The target was a DUF4031 domain-containing protein from Bacteria, and the sequence used may be only one domain of it. "DUF" marks a domain of unknown function. The binder was a nanobody, numbered sequentially along the chain, so its positions don't follow antibody numbering schemes. The structures and binding effects described here were all computed, and none was measured.

Target sequence: MAVYVDRARHPFRGMMMCHMLADSLDELHAMALAIGMKREWFQPISTPHYDLDVELRAMAVERGAIEIDRKRTVQIIREWRKMKLRSADIPVRMI
Starting nanobody: DVQLVESGGGLVQPGGSLRLSCAASESIAGILIMAWYRQGPGEQRELVAVILRDGHSNYADSVKGRFTISRDNAKNMVYLLMSNLRPEDTAVYYCNRGRPTPWGQGTQVTVSS

Folding the sequences together gives this model.
Amino acid sequence: MAVYVDRARHPFRGMMMCHMLADSLDELHAMALAIGMKREWFQPISTPHYDLDVELRAMAVERGAIEIDRKRTVQIIREWRKMKLRSADIPVRMI
Amino acid sequence: DVQLVESGGGLVQPGGSLRLSCAASESIAGILIMAWYRQGPGEQRELVAVILRDGHSNYADSVKGRFTISRDNAKNMVYLLMSNLRPEDTAVYYCNRGRPTPWGQGTQVTVSS
């Protein structure tokens, strides 16, 4: 259903970065393509995500990504962990 | 849940054109992401085009400049106009709303050499 951007503000080379998450890999990759990101920027380890700078974050929100707080972010991370434990070494993106 | 039915595939010569249709069972006006995917023989399904609720679209590099995705919210339709088709475009094409729902049967596109 949805693509999310959190409120993390981690510095990287003078930029403030946040995470883009989703309920599924298909939604995540589709939004990433839509805002002009490259597939190789995908971070599959831990919780699947893309790192967005301020401009990409604004673009994602303008195009329908939902801004989330820390509580919601933790819930999404927990859901991904449950899927990974059930799937072991088979990522969700293979379906 | 929205049901999506793909159609419009067929046999076409290299350099030809074809328009795929995706009919939705419910309104798509509120659906954020509509996308086309394809799966060739022995390959993984790949994302080829995306269109957002606001009409913004983008394409995989392999089809850029040759394919056009569009959506008609009034008719609950998503389209993929394919031009200058090549044998490597041969695949089953799927429409999906970018979430883990059952995939449809797809529509076969075959570009003869």
């Amino acid at each position: 259903m949805a693509v999310y951007v959190d409120r993390a503000r981690h510095p990287f080379r003078g930029m403030m970065m946040c995470h883009m998450l989703a309920d599924s890999l298909d939604e995540l990759h589709a939004m990433a393509l839509a805002i002009g990101m490259k597939r190789e920027w995908f971070q599959p380890i831990s919780t699947p995500h893309y790192d967005l700078d301020v401009e990409l974050r604004a673009m994602a929100v303008e195009r329908g990504a939902i801004e989330i707080d820390r509580k919601r972010t933790v819930q999404i991370i927990r859901e991904w962990r449950k899927m990974k434990l059930r799937s072991a070494d088979i990522p969700v993106r293979m379906i | 849940d929205v049901q999506l039915v793909e159609s419009g595939g067929g046999l076409v010569q290299p350099g030809g054109s074809l328009r795929l249709s995706c009919a939705a069972s419910e309104s798509i006006a509120g659906i954020l992401i509509m996308a086309w995917y394809r799966q060739g023989p022995g390959e993984q399904r790949e994302l080829v085009a995306v269109i957002l609720r606001d009409g913004h679209s983008n394409y995989a590099d392999s089809v850029k400049g040759r394919f056009t995705i569009s959506r008609d919210n009034a008719k609950n339709m998503v389209y993929l106009l394919m031009s200058n088709l090549r044998p490597e475009d041969t695949a089953v094409y799927y429409c999906n709303r970018g979430r883990p729902t059952p995939w449809g049967q797809g529509t076969q596109v075959t570009v003869s050499s």

The site was mostly one helical face of the target. Ala30, Met31, Leu33 and Ala34 gave it a nonpolar middle. Asp26 and Glu27 brought negative charge to one side, and Arg63, with Glu62 beside it, brought charge to another. Met1, Ser24, Gly36 and Gly64 lay in nearby loops. The nanobody met this surface with all three CDRs and framework Leu47. Each mutant below was compared with the template, the best design up to that point, and a mutation was kept only if it improved predicted binding.

The first mutation was L52D, in CDR2. Leu52 of the binder lay against target Met31, Ala34 and Arg63. Honestly, the L52D mutant looked like a large step backward in predicted binding. The model settled on no reliable pose, so there were no new contacts to read. Aspartate probably suited the nonpolar Met31 and Ala34 poorly, even with Arg63 close by.

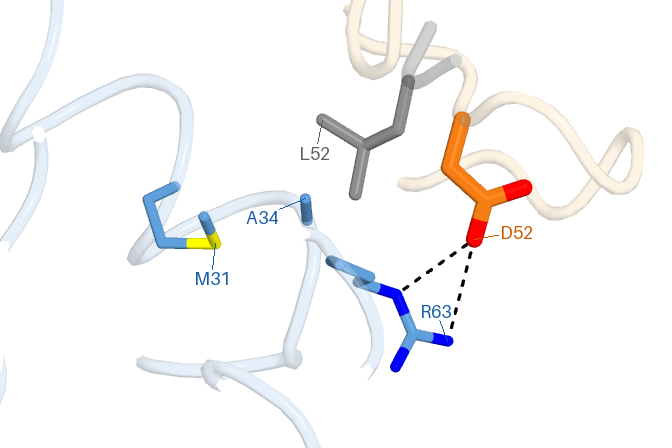
This close-up of L52D shows the old side chain in gray, the new one in orange and target residues Met31, Ala34 and Arg63 in blue. In every panel, a dashed line is a polar contact in that particular model; the text follows the consensus of the predictions, so the two can differ.

V50Q was also in CDR2, where binder Val50 sat on target Ala30, Leu33 and Ala34. The V50Q variant was predicted to bind the target far less avidly than the template. Again no dependable pose emerged. Glutamine's polar end likely had little to gain among three nonpolar neighbors.

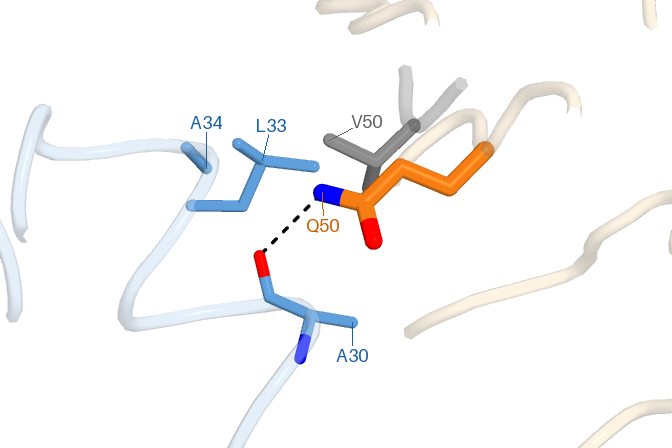
This close-up shows V50Q with target residues Ala30, Leu33 and Ala34.

N58Y changed a CDR2 residue whose side chain hydrogen-bonded to the backbone of target Leu33 and also rested against that residue. N58Y vs. the template: much weaker, by prediction. The pose was too uncertain to interpret. Tyrosine is much larger than asparagine, and its bulk may not have fitted here.

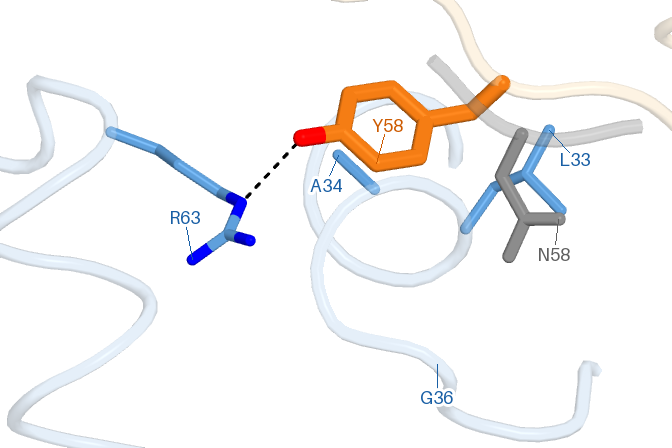
This close-up shows N58Y with target residues Leu33, Ala34, Gly36 and Arg63.

G98S moved to CDR3. Gly98 of the binder used its backbone to hydrogen-bond with target Ser24 and with the backbone of Glu27. Honestly, the G98S mutant looked like a step backward, with weaker predicted binding. Ser98 only grazed Asp26, Glu27 and Ala30, while binder Ile33 picked up Met31. Even a small side chain may have disturbed the close backbone approach that glycine allowed.

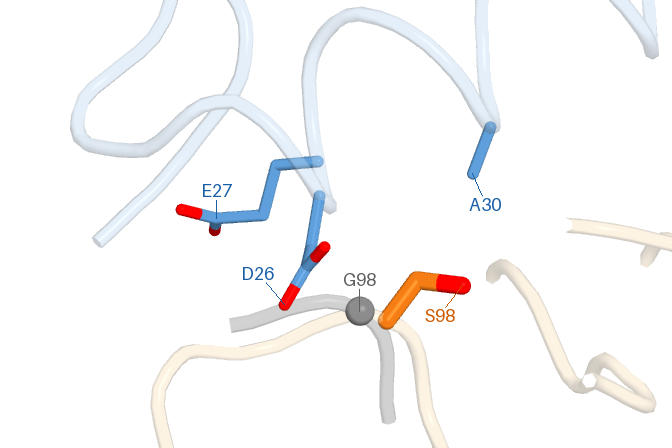
This close-up shows G98S with target residues Asp26, Glu27 and Ala30.

H56Y replaced a CDR2 histidine with two roles. Its side chain hydrogen-bonded to the backbone of target Ala34 and to Arg63, and it also lay against both residues. The H56Y variant was predicted to bind the target far less avidly than the template. No trustworthy pose came out. Tyrosine kept an aromatic ring and could still hydrogen-bond, so its larger size was the likelier problem.

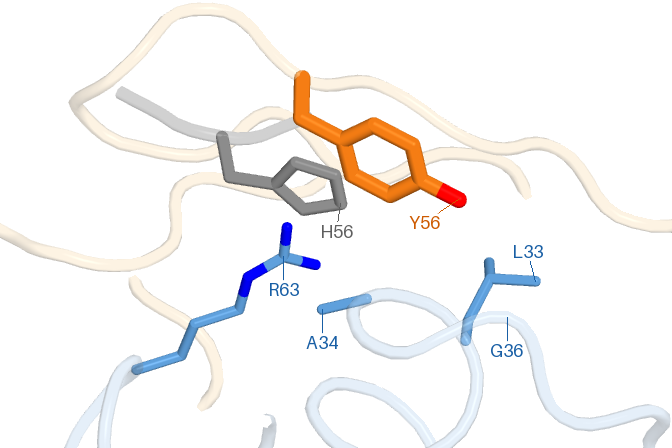
This close-up shows H56Y with target residues Leu33, Ala34, Gly36 and Arg63.

D54T altered a CDR2 residue at the edge of the interface, where binder Asp54 made only slight contact with target Arg63. D54T vs. the template: weaker, by prediction. Thr54 kept no steady contact with the target. The mutation removed a negative charge near a positive one, which probably cost some attraction.

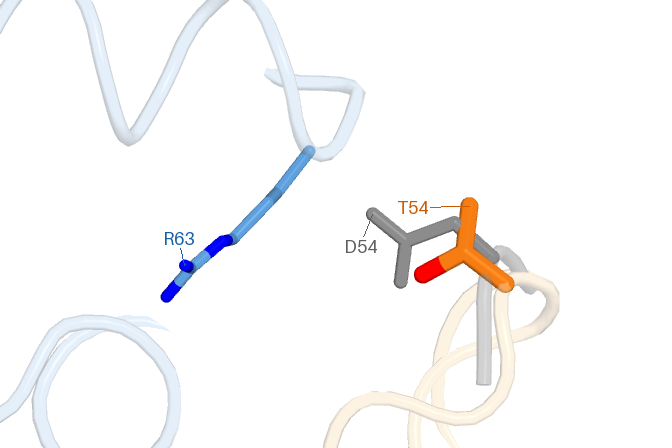
This close-up shows D54T with target residue Arg63.

L32P fell in CDR1, where binder Leu32 lay against target Met31 and Gly64. Honestly, the L32P mutant looked like a large step backward in predicted binding. The modelled pose was not reliable. Proline is smaller than leucine and stiffens the backbone, and either change could have upset this loop.

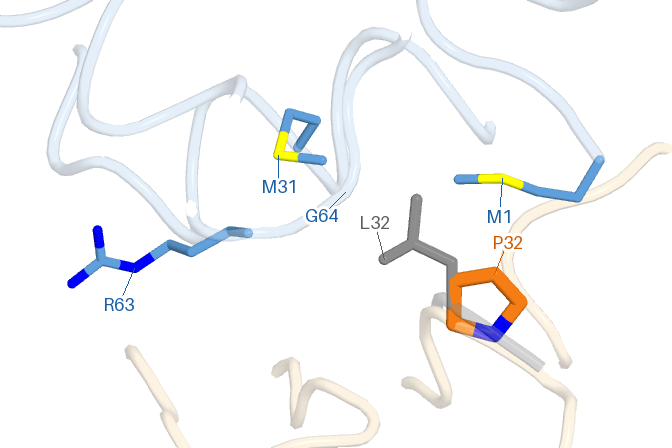
This close-up shows L32P with target residues Met1, Met31, Arg63 and Gly64.

G98K returned to the CDR3 glycine and its backbone hydrogen bonds with target Ser24 and Glu27. The G98K variant was predicted to bind the target far less avidly than the template. It gave no firm pose. Lysine's positive charge might have been expected to suit nearby Asp26 and Glu27, so its bulk at a glycine position was the more plausible fault.

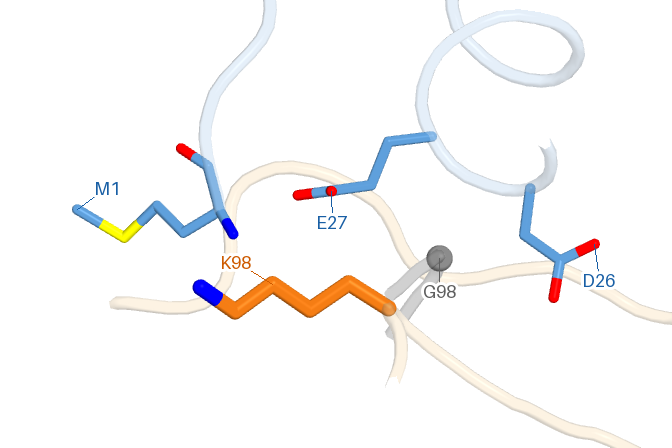
This close-up shows G98K with target residues Met1, Asp26 and Glu27.

G98L put a nonpolar side chain at the same position, in place of the glycine that bonded to Ser24 and Glu27. G98L vs. the template: weaker, by prediction. Leu98 did rest on Asp26, Glu27 and Ala30, and binder Ile33 gained Met31, but binder Pro100 lost Ser24. The added contact did not pay for itself, perhaps because two of leucine's new neighbors were charged.

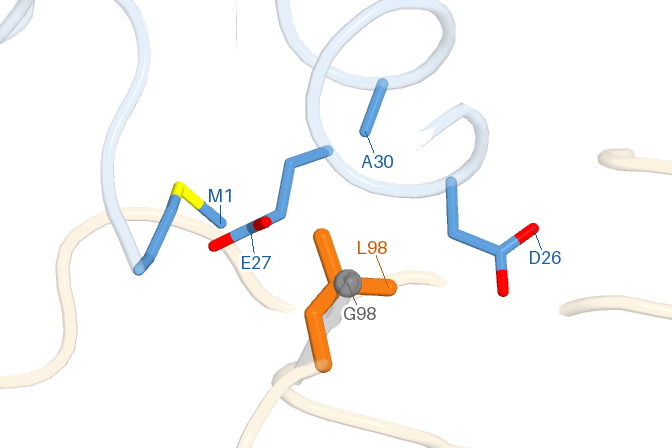
This close-up shows G98L with target residues Met1, Asp26, Glu27 and Ala30.

H56Q changed the CDR2 histidine that bonded to and lay against target Ala34 and Arg63. Honestly, the H56Q mutant looked like a large step backward in predicted binding. No pose could be relied on. Glutamine can also hydrogen-bond, but it is flexible and has no ring, so polarity alone was probably not enough.

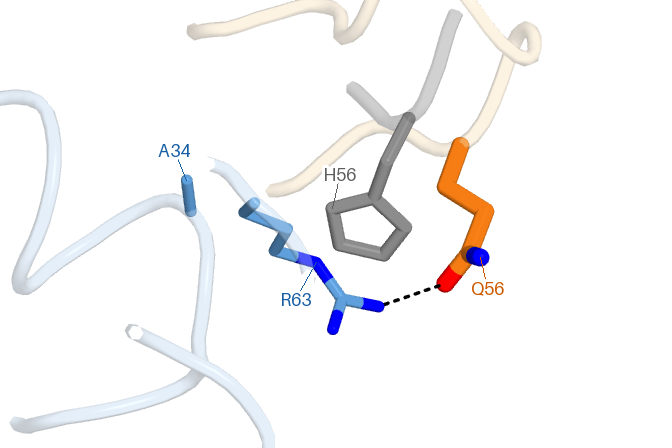
This close-up shows H56Q with target residues Ala34 and Arg63.

R99G was in CDR3, where binder Arg99 lay along target Glu27. The R99G variant was predicted to bind the target more avidly than the template, so Gly99 was carried forward. The new glycine made only light contact with Met1, Ser24, Asp26 and Glu27, and Pro100 lost its contact with Ser24. These contacts don't explain the gain. Removing a long side chain may have relieved crowding in the loop.

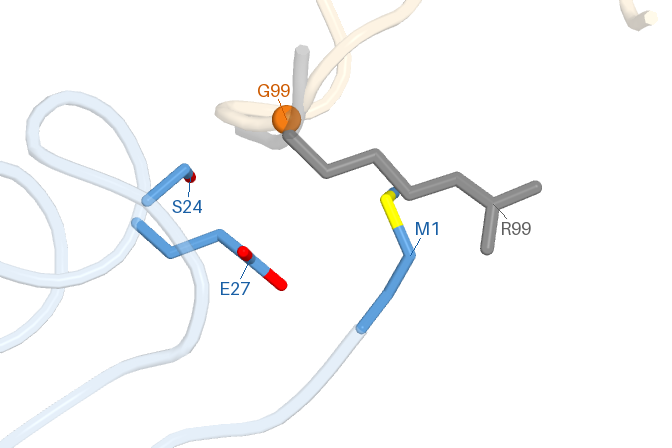
This close-up shows R99G with target residues Met1, Ser24 and Glu27.

L32I was made in the Gly99 template, again at the CDR1 leucine that lay against target Met31 and Gly64. L32I vs. the template: much weaker, by prediction. Ile32 just brushed Arg63 and Gly64. Around it, binder Ile33 exchanged Glu27 for Met31, Leu47 exchanged Ala30 for His29, Leu52 lost Met31, and Trp103 gained Asp26. Isoleucine is as nonpolar as leucine, so the shape of the side chain seemed to matter here.

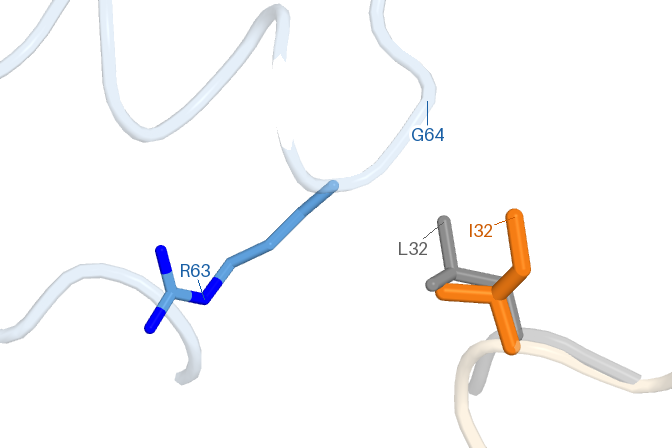
This close-up shows L32I with target residues Arg63 and Gly64, the old binder laid onto the new pose.

V50G changed the CDR2 valine that sat on target Ala30, Leu33 and Ala34. Honestly, the V50G mutant looked like a large step backward in predicted binding. The model offered no pose worth reading. Glycine has no side chain to cover those nonpolar residues, which probably left a gap.

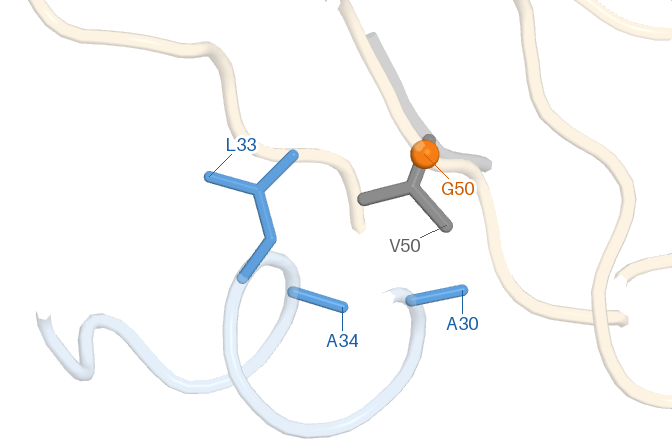
This close-up shows V50G with target residues Ala30, Leu33 and Ala34.

H56R put a longer, positively charged side chain where the histidine had bonded to target Ala34 and Arg63. The H56R variant was predicted to bind the target far less avidly than the template. Its pose stayed unresolved. Arginine beside Arg63 likely brought two positive charges together.

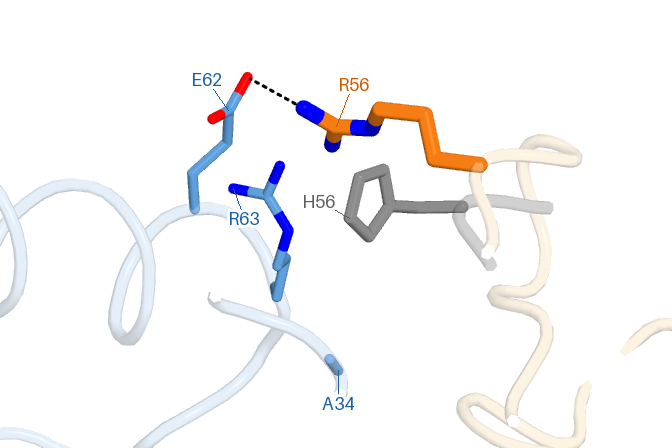
This close-up shows H56R with target residues Ala34, Glu62 and Arg63.

V50M kept a nonpolar residue at the CDR2 position facing target Ala30, Leu33 and Ala34. V50M vs. the template: much weaker, by prediction. No convincing pose was found. Methionine suited the site's polarity, so its greater length was the likelier difficulty.

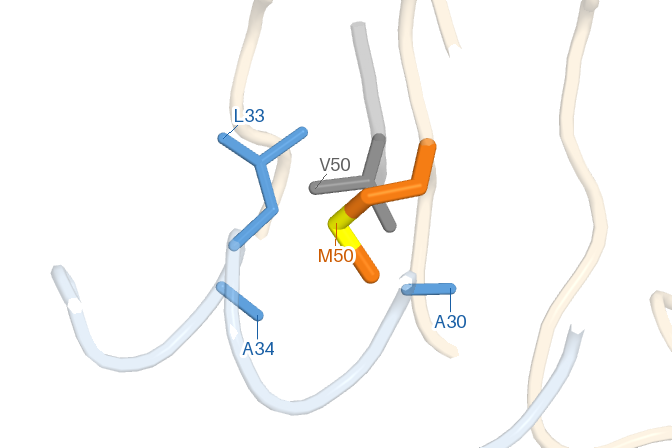
This close-up shows V50M with target residues Ala30, Leu33 and Ala34.

H56D gave the histidine position, with its links to target Ala34 and Arg63, a negative charge. Honestly, the H56D mutant looked like a large step backward in predicted binding. The pose was again unreliable. Aspartate might have paired with Arg63, but it is smaller than histidine and probably could not cover the same surface.

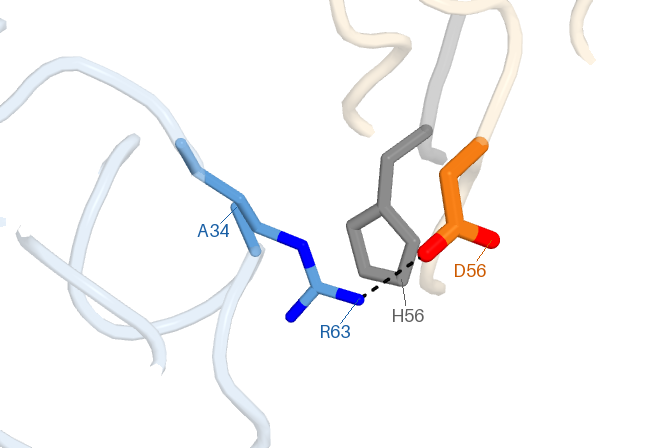
This close-up shows H56D with target residues Ala34 and Arg63.

G98K was repeated, this time beside Gly99, with Gly98 still making its backbone bonds to target Ser24 and Glu27. The G98K variant was predicted to bind the target far less avidly than the template. No solid pose appeared in this background either. A smaller neighbor at position 99 evidently did not make room for lysine in the model.

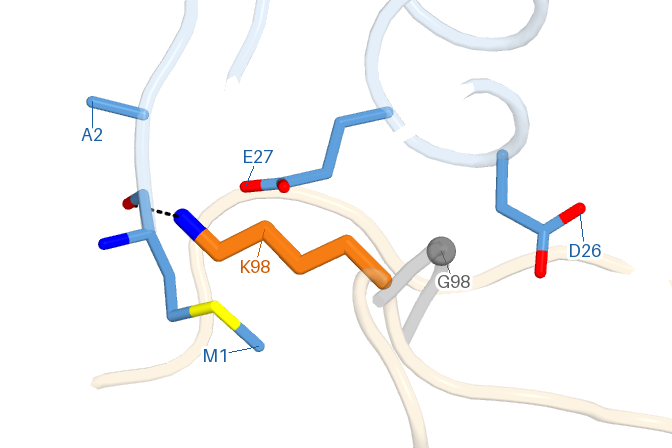
This close-up shows the repeated G98K with target residues Met1, Ala2, Asp26 and Glu27.

L52A trimmed the CDR2 leucine that lay against target Met31, Ala34 and Arg63. L52A vs. the template: much weaker, by prediction. Ala52 merely skimmed Arg63. Elsewhere, binder Ile33 gained Met31 but lost Glu27, Leu47 lost Ala30, and His56 lost its packing on Ala34. Alanine was probably too small to fill leucine's place.

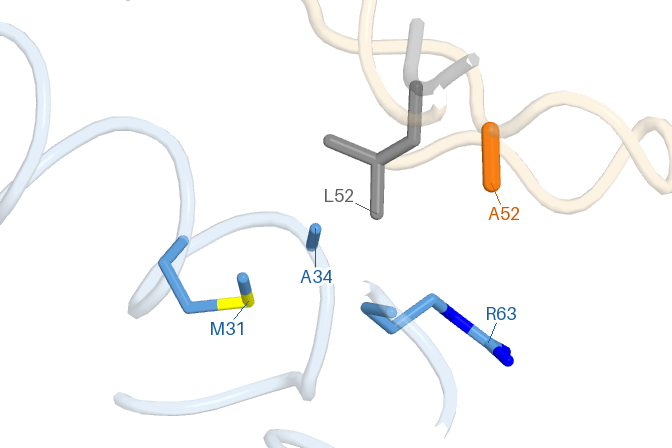
This close-up shows L52A with target residues Met31, Ala34 and Arg63.

V50P exchanged the valine on target Ala30, Leu33 and Ala34 for proline. Honestly, the V50P mutant looked like an improvement in predicted binding, and Pro50 joined Gly99 in the template. Pro50 touched the same three residues, and binder Ile33 added Met31. Proline is compact and nonpolar, which likely let it keep valine's contacts, though these don't fully explain the gain.

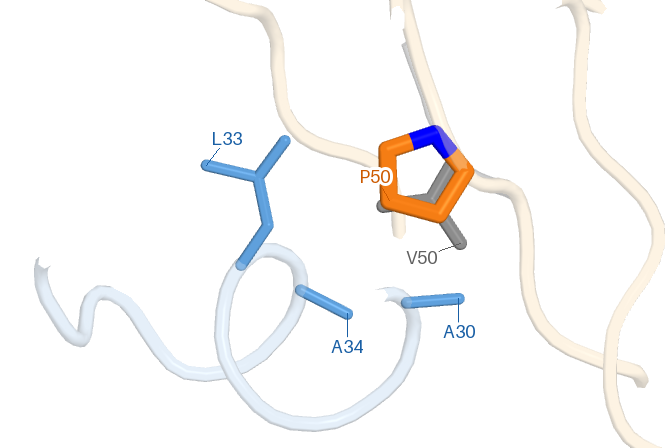
This close-up shows V50P with target residues Ala30, Leu33 and Ala34.

The overall best design therefore carried R99G and V50P, and its predicted binding was far stronger than that of the starting nanobody. The model was confident in its interface, which included a salt bridge between binder Asp54 and target Arg63 and a backbone hydrogen bond from Gly99 to Ser24.

Best design: DVQLVESGGGLVQPGGSLRLSCAASESIAGILIMAWYRQGPGEQRELVAPILRDGHSNYADSVKGRFTISRDNAKNMVYLLMSNLRPEDTAVYYCNRGGPTPWGQGTQVTVSS

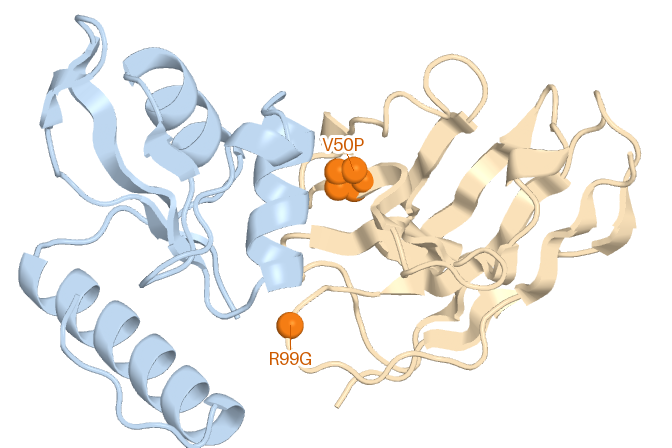
The whole final complex is shown with the target in pale blue, the binder in pale orange and the side chains that differ from the start as orange spheres.

Taken together, the predictions favored a binder that covered the nonpolar helical face with closely fitted side chains. Position 50 wanted a compact nonpolar residue: proline did best and valine served, while glycine, glutamine and methionine all failed badly. Positions 32 and 52 favored leucine, and neither a smaller side chain nor, at 32, a differently shaped one replaced it. Around Arg63, the predictions favored keeping His56, since neither charge, nor a larger ring, nor a flexible polar chain stood in for it. They also favored Asp54 over threonine, and Asn58 over tyrosine, though each of those rested on a single comparison. In CDR3, glycine was best at 98, where serine, leucine and lysine all lost ground, and glycine beat arginine at 99 for reasons the contacts left open. Ile33 and Leu47 also touched the helix but were never varied, so their contacts were a reason to keep them, not proof that they were the best choices. The main things to avoid were bulk at position 98, polar or oversized residues at 50, and any trade of a well-fitted side chain for one that matched only its charge or polarity.